# Nanobody replacements against an ArsR-type protein

The target is an HTH arsR-type domain-containing protein from Pseudomonadota.

Target sequence: MTETHQPCCTELPEMSSEQLARLASLFRLLGDEGRLKLVMACIDAPQPVCCLSEISGMSQPLTSHHLRGLREARILKSSRRGKQVLYELDDHHIRHVVLDLASHVLEPCD

Starting nanobody, numbered sequentially along the chain: EVQLLESGGGEVQPGGSLRLSCAASGFTFSSYGMSWYRQAPGKQREWVSYITLPNLSFYAESVKGRFTISRDNAKNTLYLQMSSLRAEDTAVYYCAKPSSDPPDTDDRSGLFVWGQGTLVTVKP

All structures and outcomes here are computed predictions, not laboratory measurements.

## The CDR2 and CDR3 loops

What does Asp104Ala + Asp107His + Phe112Leu do to the starting nanobody, the first baseline?

Prediction: The mutant scores far below it and cannot be placed reliably. In the baseline, Asp104 rests against target Arg81 and Gly82, Asp107 grazes target Gln84, and Phe112 covers target Cys51. Shrinking two packing side chains may remove support for CDR3.

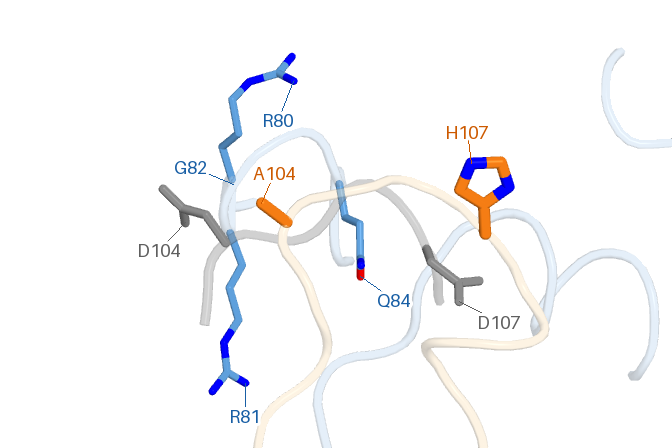
Asp104Ala + Asp107His near target Arg81, Gly82 and Gln84, with old side chains gray, new ones orange and target residues blue. Only one of the repeated predictions is pictured each time, with dashes for its possible hydrogen bonds; a bond that most other predictions lack is treated as absent in the text.

How does Thr52Ile + Leu53His + Asp101Asn fare?

Prediction: It scores far below the baseline, with no dependable pose. Thr52 ordinarily meets target Ile43, while Leu53 lies against target Asp44 and hydrogen-bonds to it through the backbone. Histidine may fit poorly there, but its effect is not isolated.

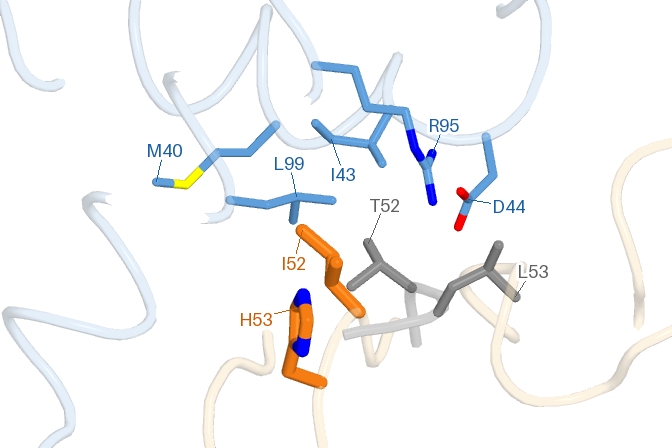
Thr52Ile + Leu53His beside target Ile43, Asp44 and Arg95.

What about Leu53Lys + Asp101Tyr + Arg108Lys?

Prediction: This mutant scores below the baseline. Lys53 retains the contacts with target Asp44 but brings a positive charge near target Arg95. Lys108 preserves the salt bridge to target Glu54 yet lacks arginine's packing against target Cys50, suggesting that charge is only part of this position's job.

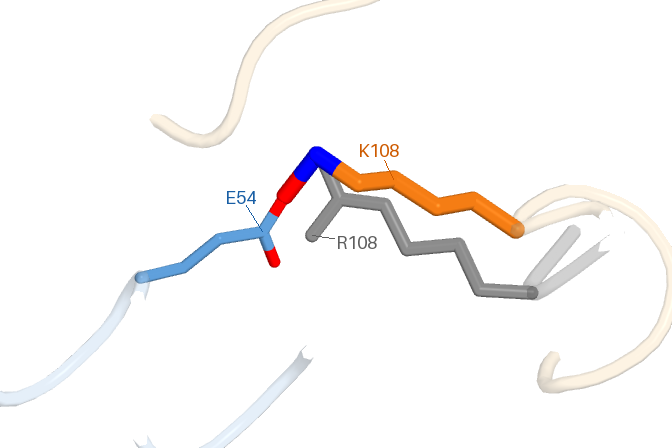
Arg108Lys and target Glu54, with the old binder laid onto the new pose.

Where does Tyr50Asn + Leu53Gly + Pro102Gln land?

Prediction: It scores below the baseline. Tyr50 spans target Ala41 and Ile55 and hydrogen-bonds to target Gln47, whereas the shorter asparagine makes no lasting contact. Gly53 keeps only the backbone bond to target Asp44, and Gln102 scarcely reaches target Arg81. Lost packing at all three sites is a likely cause.

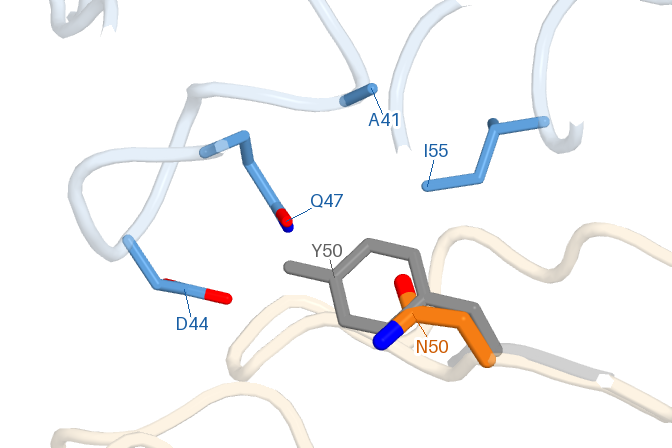
Tyr50Asn among target Ala41, Gln47 and Ile55.

What follows from Thr52Ile + Leu53Arg + Ser57Thr?

Prediction: The combination scores below the baseline. Ile52 adds contact with target Met40, but Arg53 leaves target Asp44 for target Leu99, and binder Pro54 loses its hold on target Ile43 and Leu99. Position 57 stays out of contact. The rearranged loop seems to cost more than it gains.

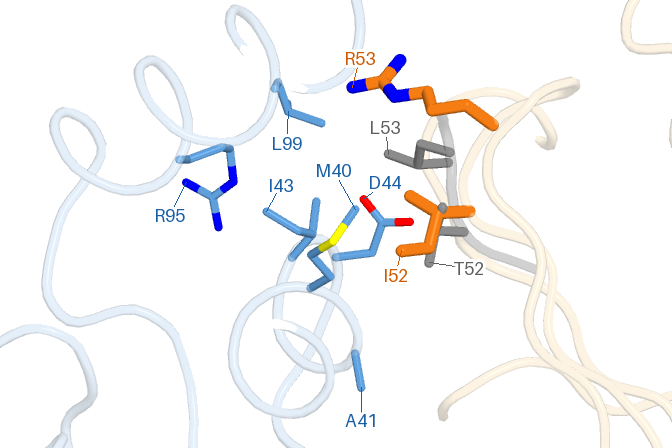
Thr52Ile + Leu53Arg near target Met40, Ile43, Asp44 and Leu99.

## CDR3 and the target's Arg81 and Cys51 regions

How does Pro103Glu + Thr105Val + Phe112Tyr compare?

Prediction: It scores far below the baseline, and its placement is uncertain. Thr105 normally pairs its backbone with those of target Arg81 and Lys83. Valine removes a hydroxyl there, while tyrosine adds one to the ring facing target Cys51. Either change, or losing the rigid proline, could unsettle CDR3.

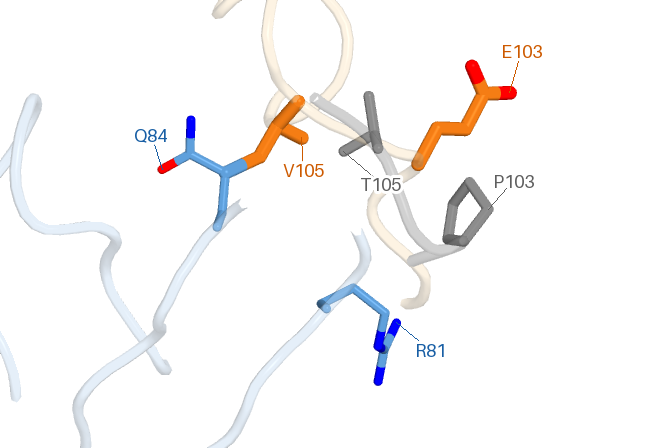
Thr105Val + Pro103Glu beside target Arg81 and Gln84.

What happens with Arg108Asn + Leu111Ala + Phe112Ser?

Prediction: The mutant scores far below the baseline, and no trustworthy complex emerges. The original side chains together cover target Pro48, Cys50, Cys51 and Gln84 and form a salt bridge with target Glu54. Three smaller residues probably cannot fill that space.

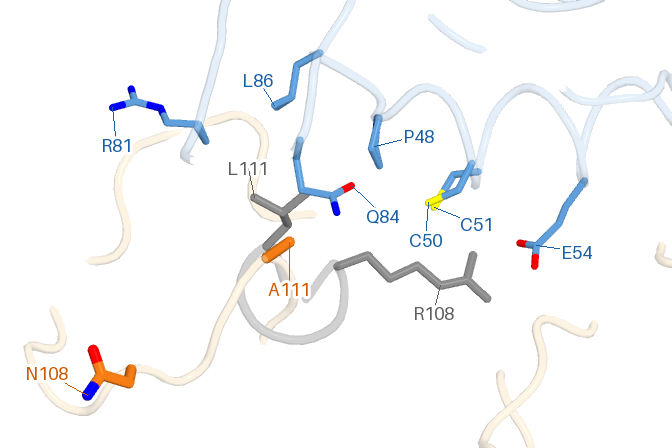
Arg108Asn + Leu111Ala laid onto the earlier design's pose, near target Pro48, Cys50, Glu54 and Gln84.

What is the effect of Leu53Arg + Thr105Gln + Asp107Thr?

Prediction: It scores below the baseline. Arg53 gains a salt bridge to target Asp44, though close to the like-charged target Arg95. Gln105 bonds to target Gly82 but gives up the backbone pairing with target Arg81 and Lys83, and binder Asp104 loses its packing. The CDR3 losses may outweigh the new bridge.

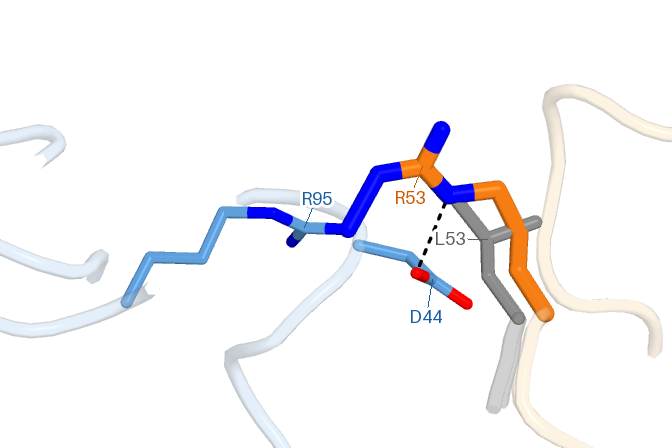
Leu53Arg with target Asp44 and Arg95.

And Asp101Asn + Thr105Tyr + Phe112Tyr?

Prediction: This one scores far below the baseline, without a credible pose. The tyrosines replace the threonine paired with target Arg81 and Lys83 and the phenylalanine on target Cys51. Those sites may not accept extra bulk, although no new contacts are available to confirm it.

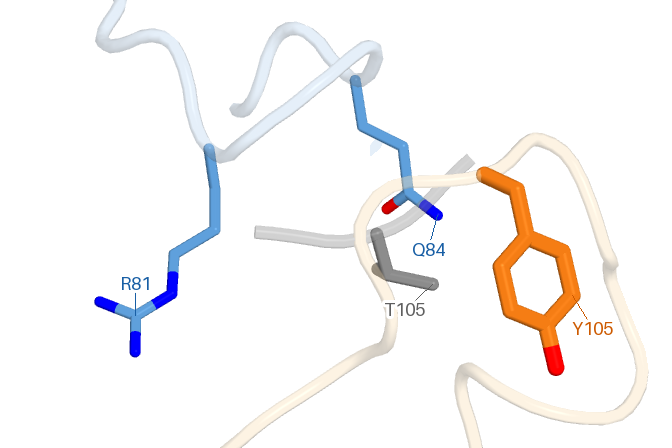
Thr105Tyr next to target Arg81 and Gln84.

## CDR2 and the surface around target Ile43

How does Thr52His + Leu53Lys + Asp106Ser perform?

Prediction: It scores far below the baseline and finds no reliable position. The replacements affect contacts with target Ile43 and Asp44, plus those of binder Asp106 with target Lys83 and Gln84. Lys53 allows a pose in an earlier mutant, so it is unlikely to be the sole cause.

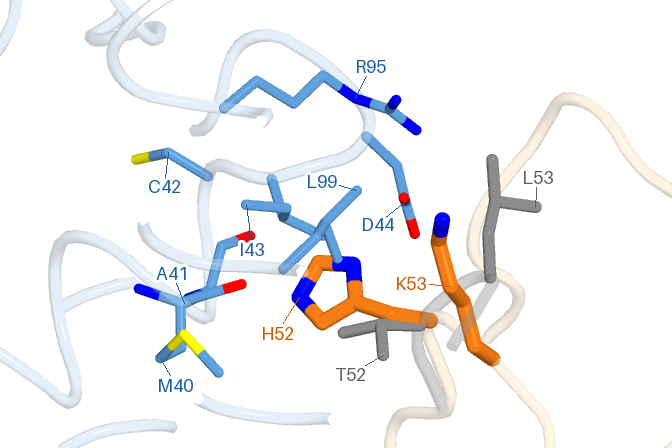
Thr52His + Leu53Lys laid onto the earlier design's pose, near target Ile43, Asp44 and Arg95.

What comes of Pro54His + Pro102Asp + Leu111Glu?

Prediction: The mutant scores far below the baseline, with its pose unresolved. Pro54 normally sits on target Ile43 and Leu99, Pro102 on target Arg81, and Leu111 on target Pro48 and Gln84. Polar or charged groups are plausibly poor substitutes for these nonpolar packing surfaces.

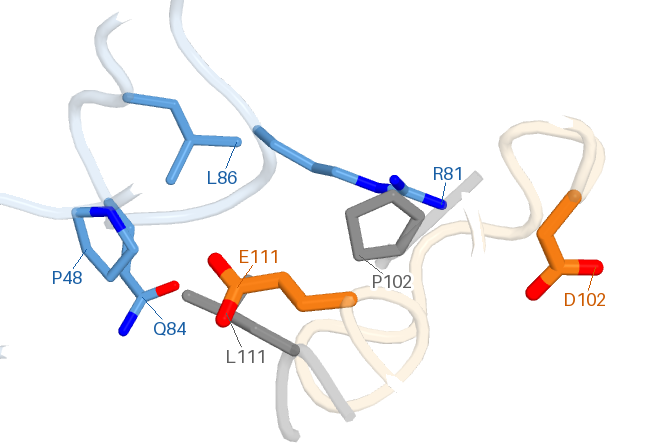
Leu111Glu + Pro102Asp near target Pro48, Arg81 and Gln84.

Where does Tyr32Ser + Leu53Arg + Pro54Ile stand?

Prediction: It scores above the baseline and takes its place. Arg53 keeps the backbone bond to target Asp44, adding a salt bridge to it and a hydrogen bond to the backbone of target Ile43, despite target Arg95 nearby. Ile54 maintains proline's packing on target Ile43 and Leu99, and Ser32 only brushes target Asp44. Arg53 also occurs in two lower-scoring mutants, so any benefit appears to depend on the accompanying residues.

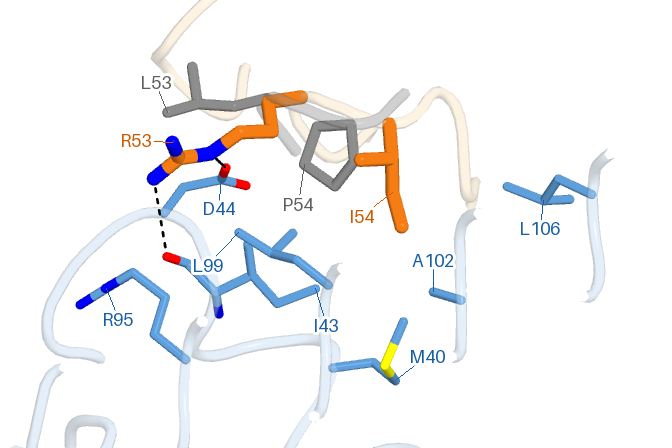
Pro54Ile + Leu53Arg among target Ile43, Asp44, Arg95 and Leu99.

What does Phe58Tyr + Asp104Gly + Asp107Ser do to this baseline?

Prediction: The result scores far below it. Tyr58 adds contact with target Ala41, but Gly104 hardly meets target Arg81 and Gly82, and binder Thr105 loses its backbone bond to that arginine. A flexible glycine may loosen this stretch of CDR3.

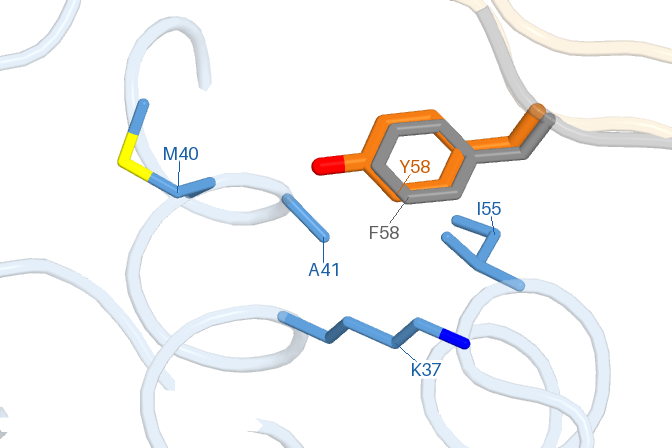
Phe58Tyr beside target Met40, Ala41 and Ile55.

How about Ile54Met + Pro102Asp?

Prediction: The pair scores far below the baseline. Met54 trades target Ile43 for target Ala102. Asp102 forms a salt bridge with target Arg81, but proline's backbone bond to that residue disappears, as do the bridge from binder Asp101 and the packing from binder Asp104. The new charge pair seems to displace existing interactions.

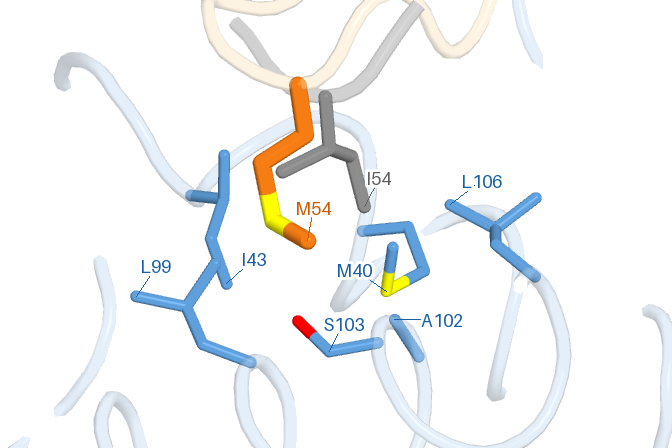
Ile54Met near target Ile43, Leu99 and Ala102.

## CDR1 and the neighbouring loops

What is the outcome of Ser31Thr + Ser109Asp?

Prediction: This mutant scores above the baseline, and both replacements carry forward. Their own contacts do not explain why: position 31 still only skims target Asp44, and position 109 has no stable partner. The effect may be indirect, since binder Tyr50 regains a hydrogen bond to target Gln47 and binder Asp104 gains one to the backbone of target Gly82.

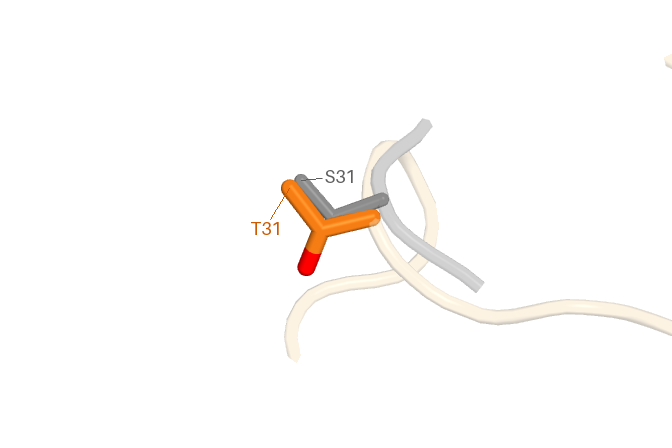
Ser31Thr, with no target residue close enough to draw.

How does Thr31Ser + Thr52Ile + Ser100Pro measure up?

Prediction: It scores about level with the baseline and is not kept. Ile52 touches target Met40, Ile43 and Asp44 only lightly, while positions 31 and 100 remain peripheral. Binder Gly33 gains a bond to target Asp44 as binder Tyr50 shifts from that residue to target Ala41, perhaps an even exchange.

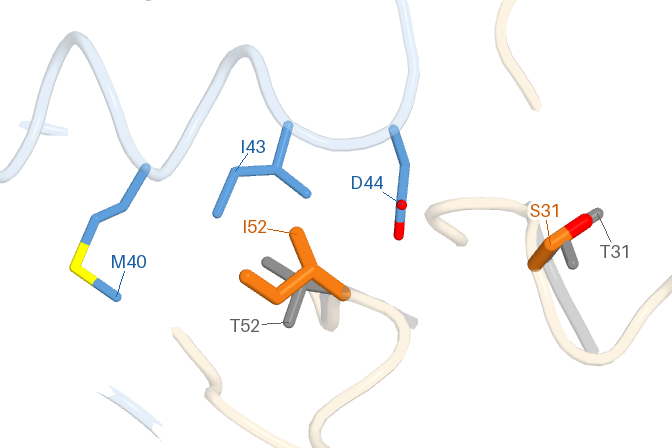
Thr52Ile + Thr31Ser with target Met40, Ile43 and Asp44.

What results from Phe58Leu + Leu111Ile?

Prediction: The mutant scores far below the baseline. Leu58 nearly loses the contact that phenylalanine makes with target Ile55, and binder Tyr50 also lets go of target Ile55 and Gln47. Ile111 keeps target Pro48 and Leu86 but loses Gln84. Both replacements are hydrophobic, so shape probably matters at one or both sites.

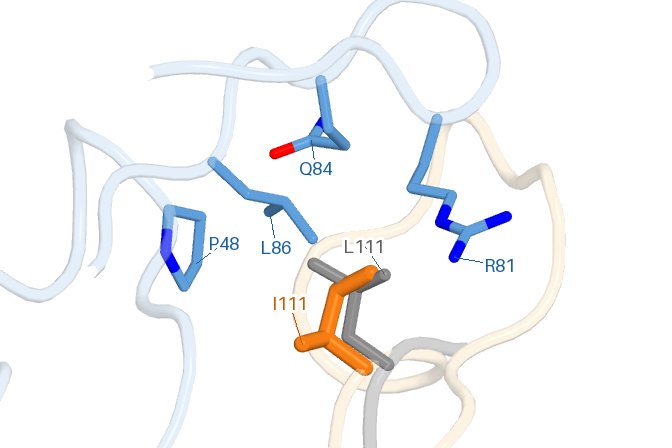
Leu111Ile among target Pro48, Gln84 and Leu86.

How does Met34Ile + Thr52Ile + Asp101Asn fare?

Prediction: It scores above the baseline and replaces it. Ile52 now presses against target Ile43 and Asp44, where threonine makes only glancing contact, and binder Arg53 extends to target Leu99. Asn101 gives up a salt bridge to target Arg81, and Ile34 makes no steady contact. Closer CDR2 packing may explain the gain, but Ile52 accompanies no improvement in earlier mutants and cannot take sole credit.

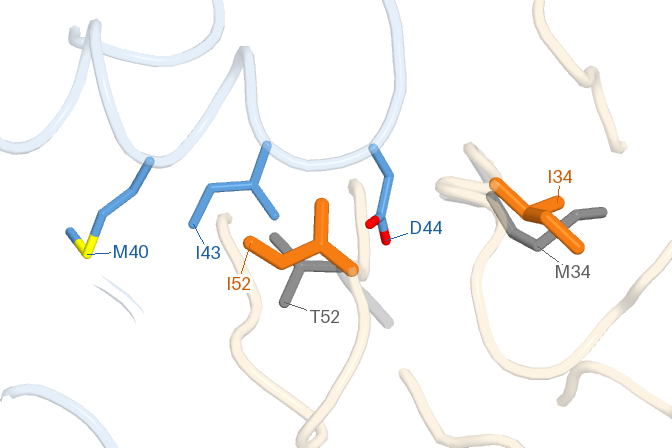
Thr52Ile + Met34Ile with target Met40, Ile43 and Asp44.

## The whole interface

The best design carries Ser31Thr + Tyr32Ser + Met34Ile + Thr52Ile + Leu53Arg + Pro54Ile + Asp101Asn + Ser109Asp. It scores far above the starting nanobody, and its interface is predicted with confidence.

Final sequence: EVQLLESGGGEVQPGGSLRLSCAASGFTFSTSGISWYRQAPGKQREWVSYIIRINLSFYAESVKGRFTISRDNAKNTLYLQMSSLRAEDTAVYYCAKPSSNPPDTDDRDGLFVWGQGTLVTVKP

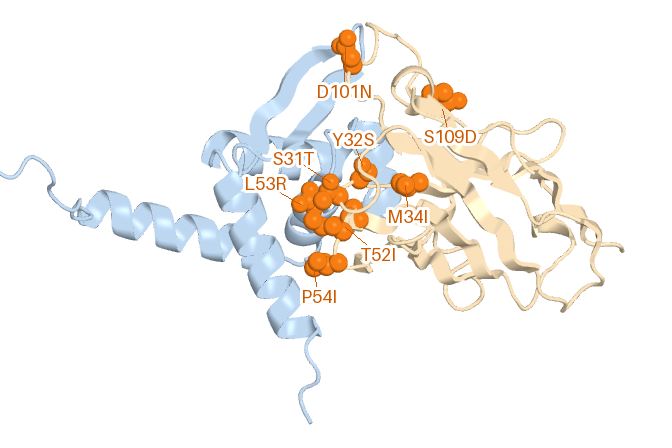
The final complex, with the target pale blue, the binder pale orange and side chains that differ from the start as orange spheres.

What does this target want from a binder?

Every mutant combines replacements, so preferences at single positions are inferences. In and around CDR2, the predictions favor aromatic and aliphatic side chains over the target's Met40, Ala41, Ile43, Ile55 and Leu99. Binder Trp47, Tyr50 and Phe58 supply the rings, and Ile52, Ile54 and Leu56 the branched chains. Target Asp44 is the polar anchor, taking backbone bonds from binder Gly33 and Arg53 and a salt bridge from the latter.

In CDR3, they favor keeping Pro102, Asp104, Thr105 and Asp106, which follow target Arg81 through Gln84 largely by hydrogen bonds involving the backbone. They also favor the long, positive Arg108 at target Glu54, the nonpolar Leu111 at target Pro48, and the plain ring of Phe112 at target Cys51.

The predictions disfavor combinations that shrink binder positions 50 or 58, put acids at 102 or 111, or replace residues 104, 105 or 112. A new salt bridge does not appear to compensate for lost packing and backbone pairing.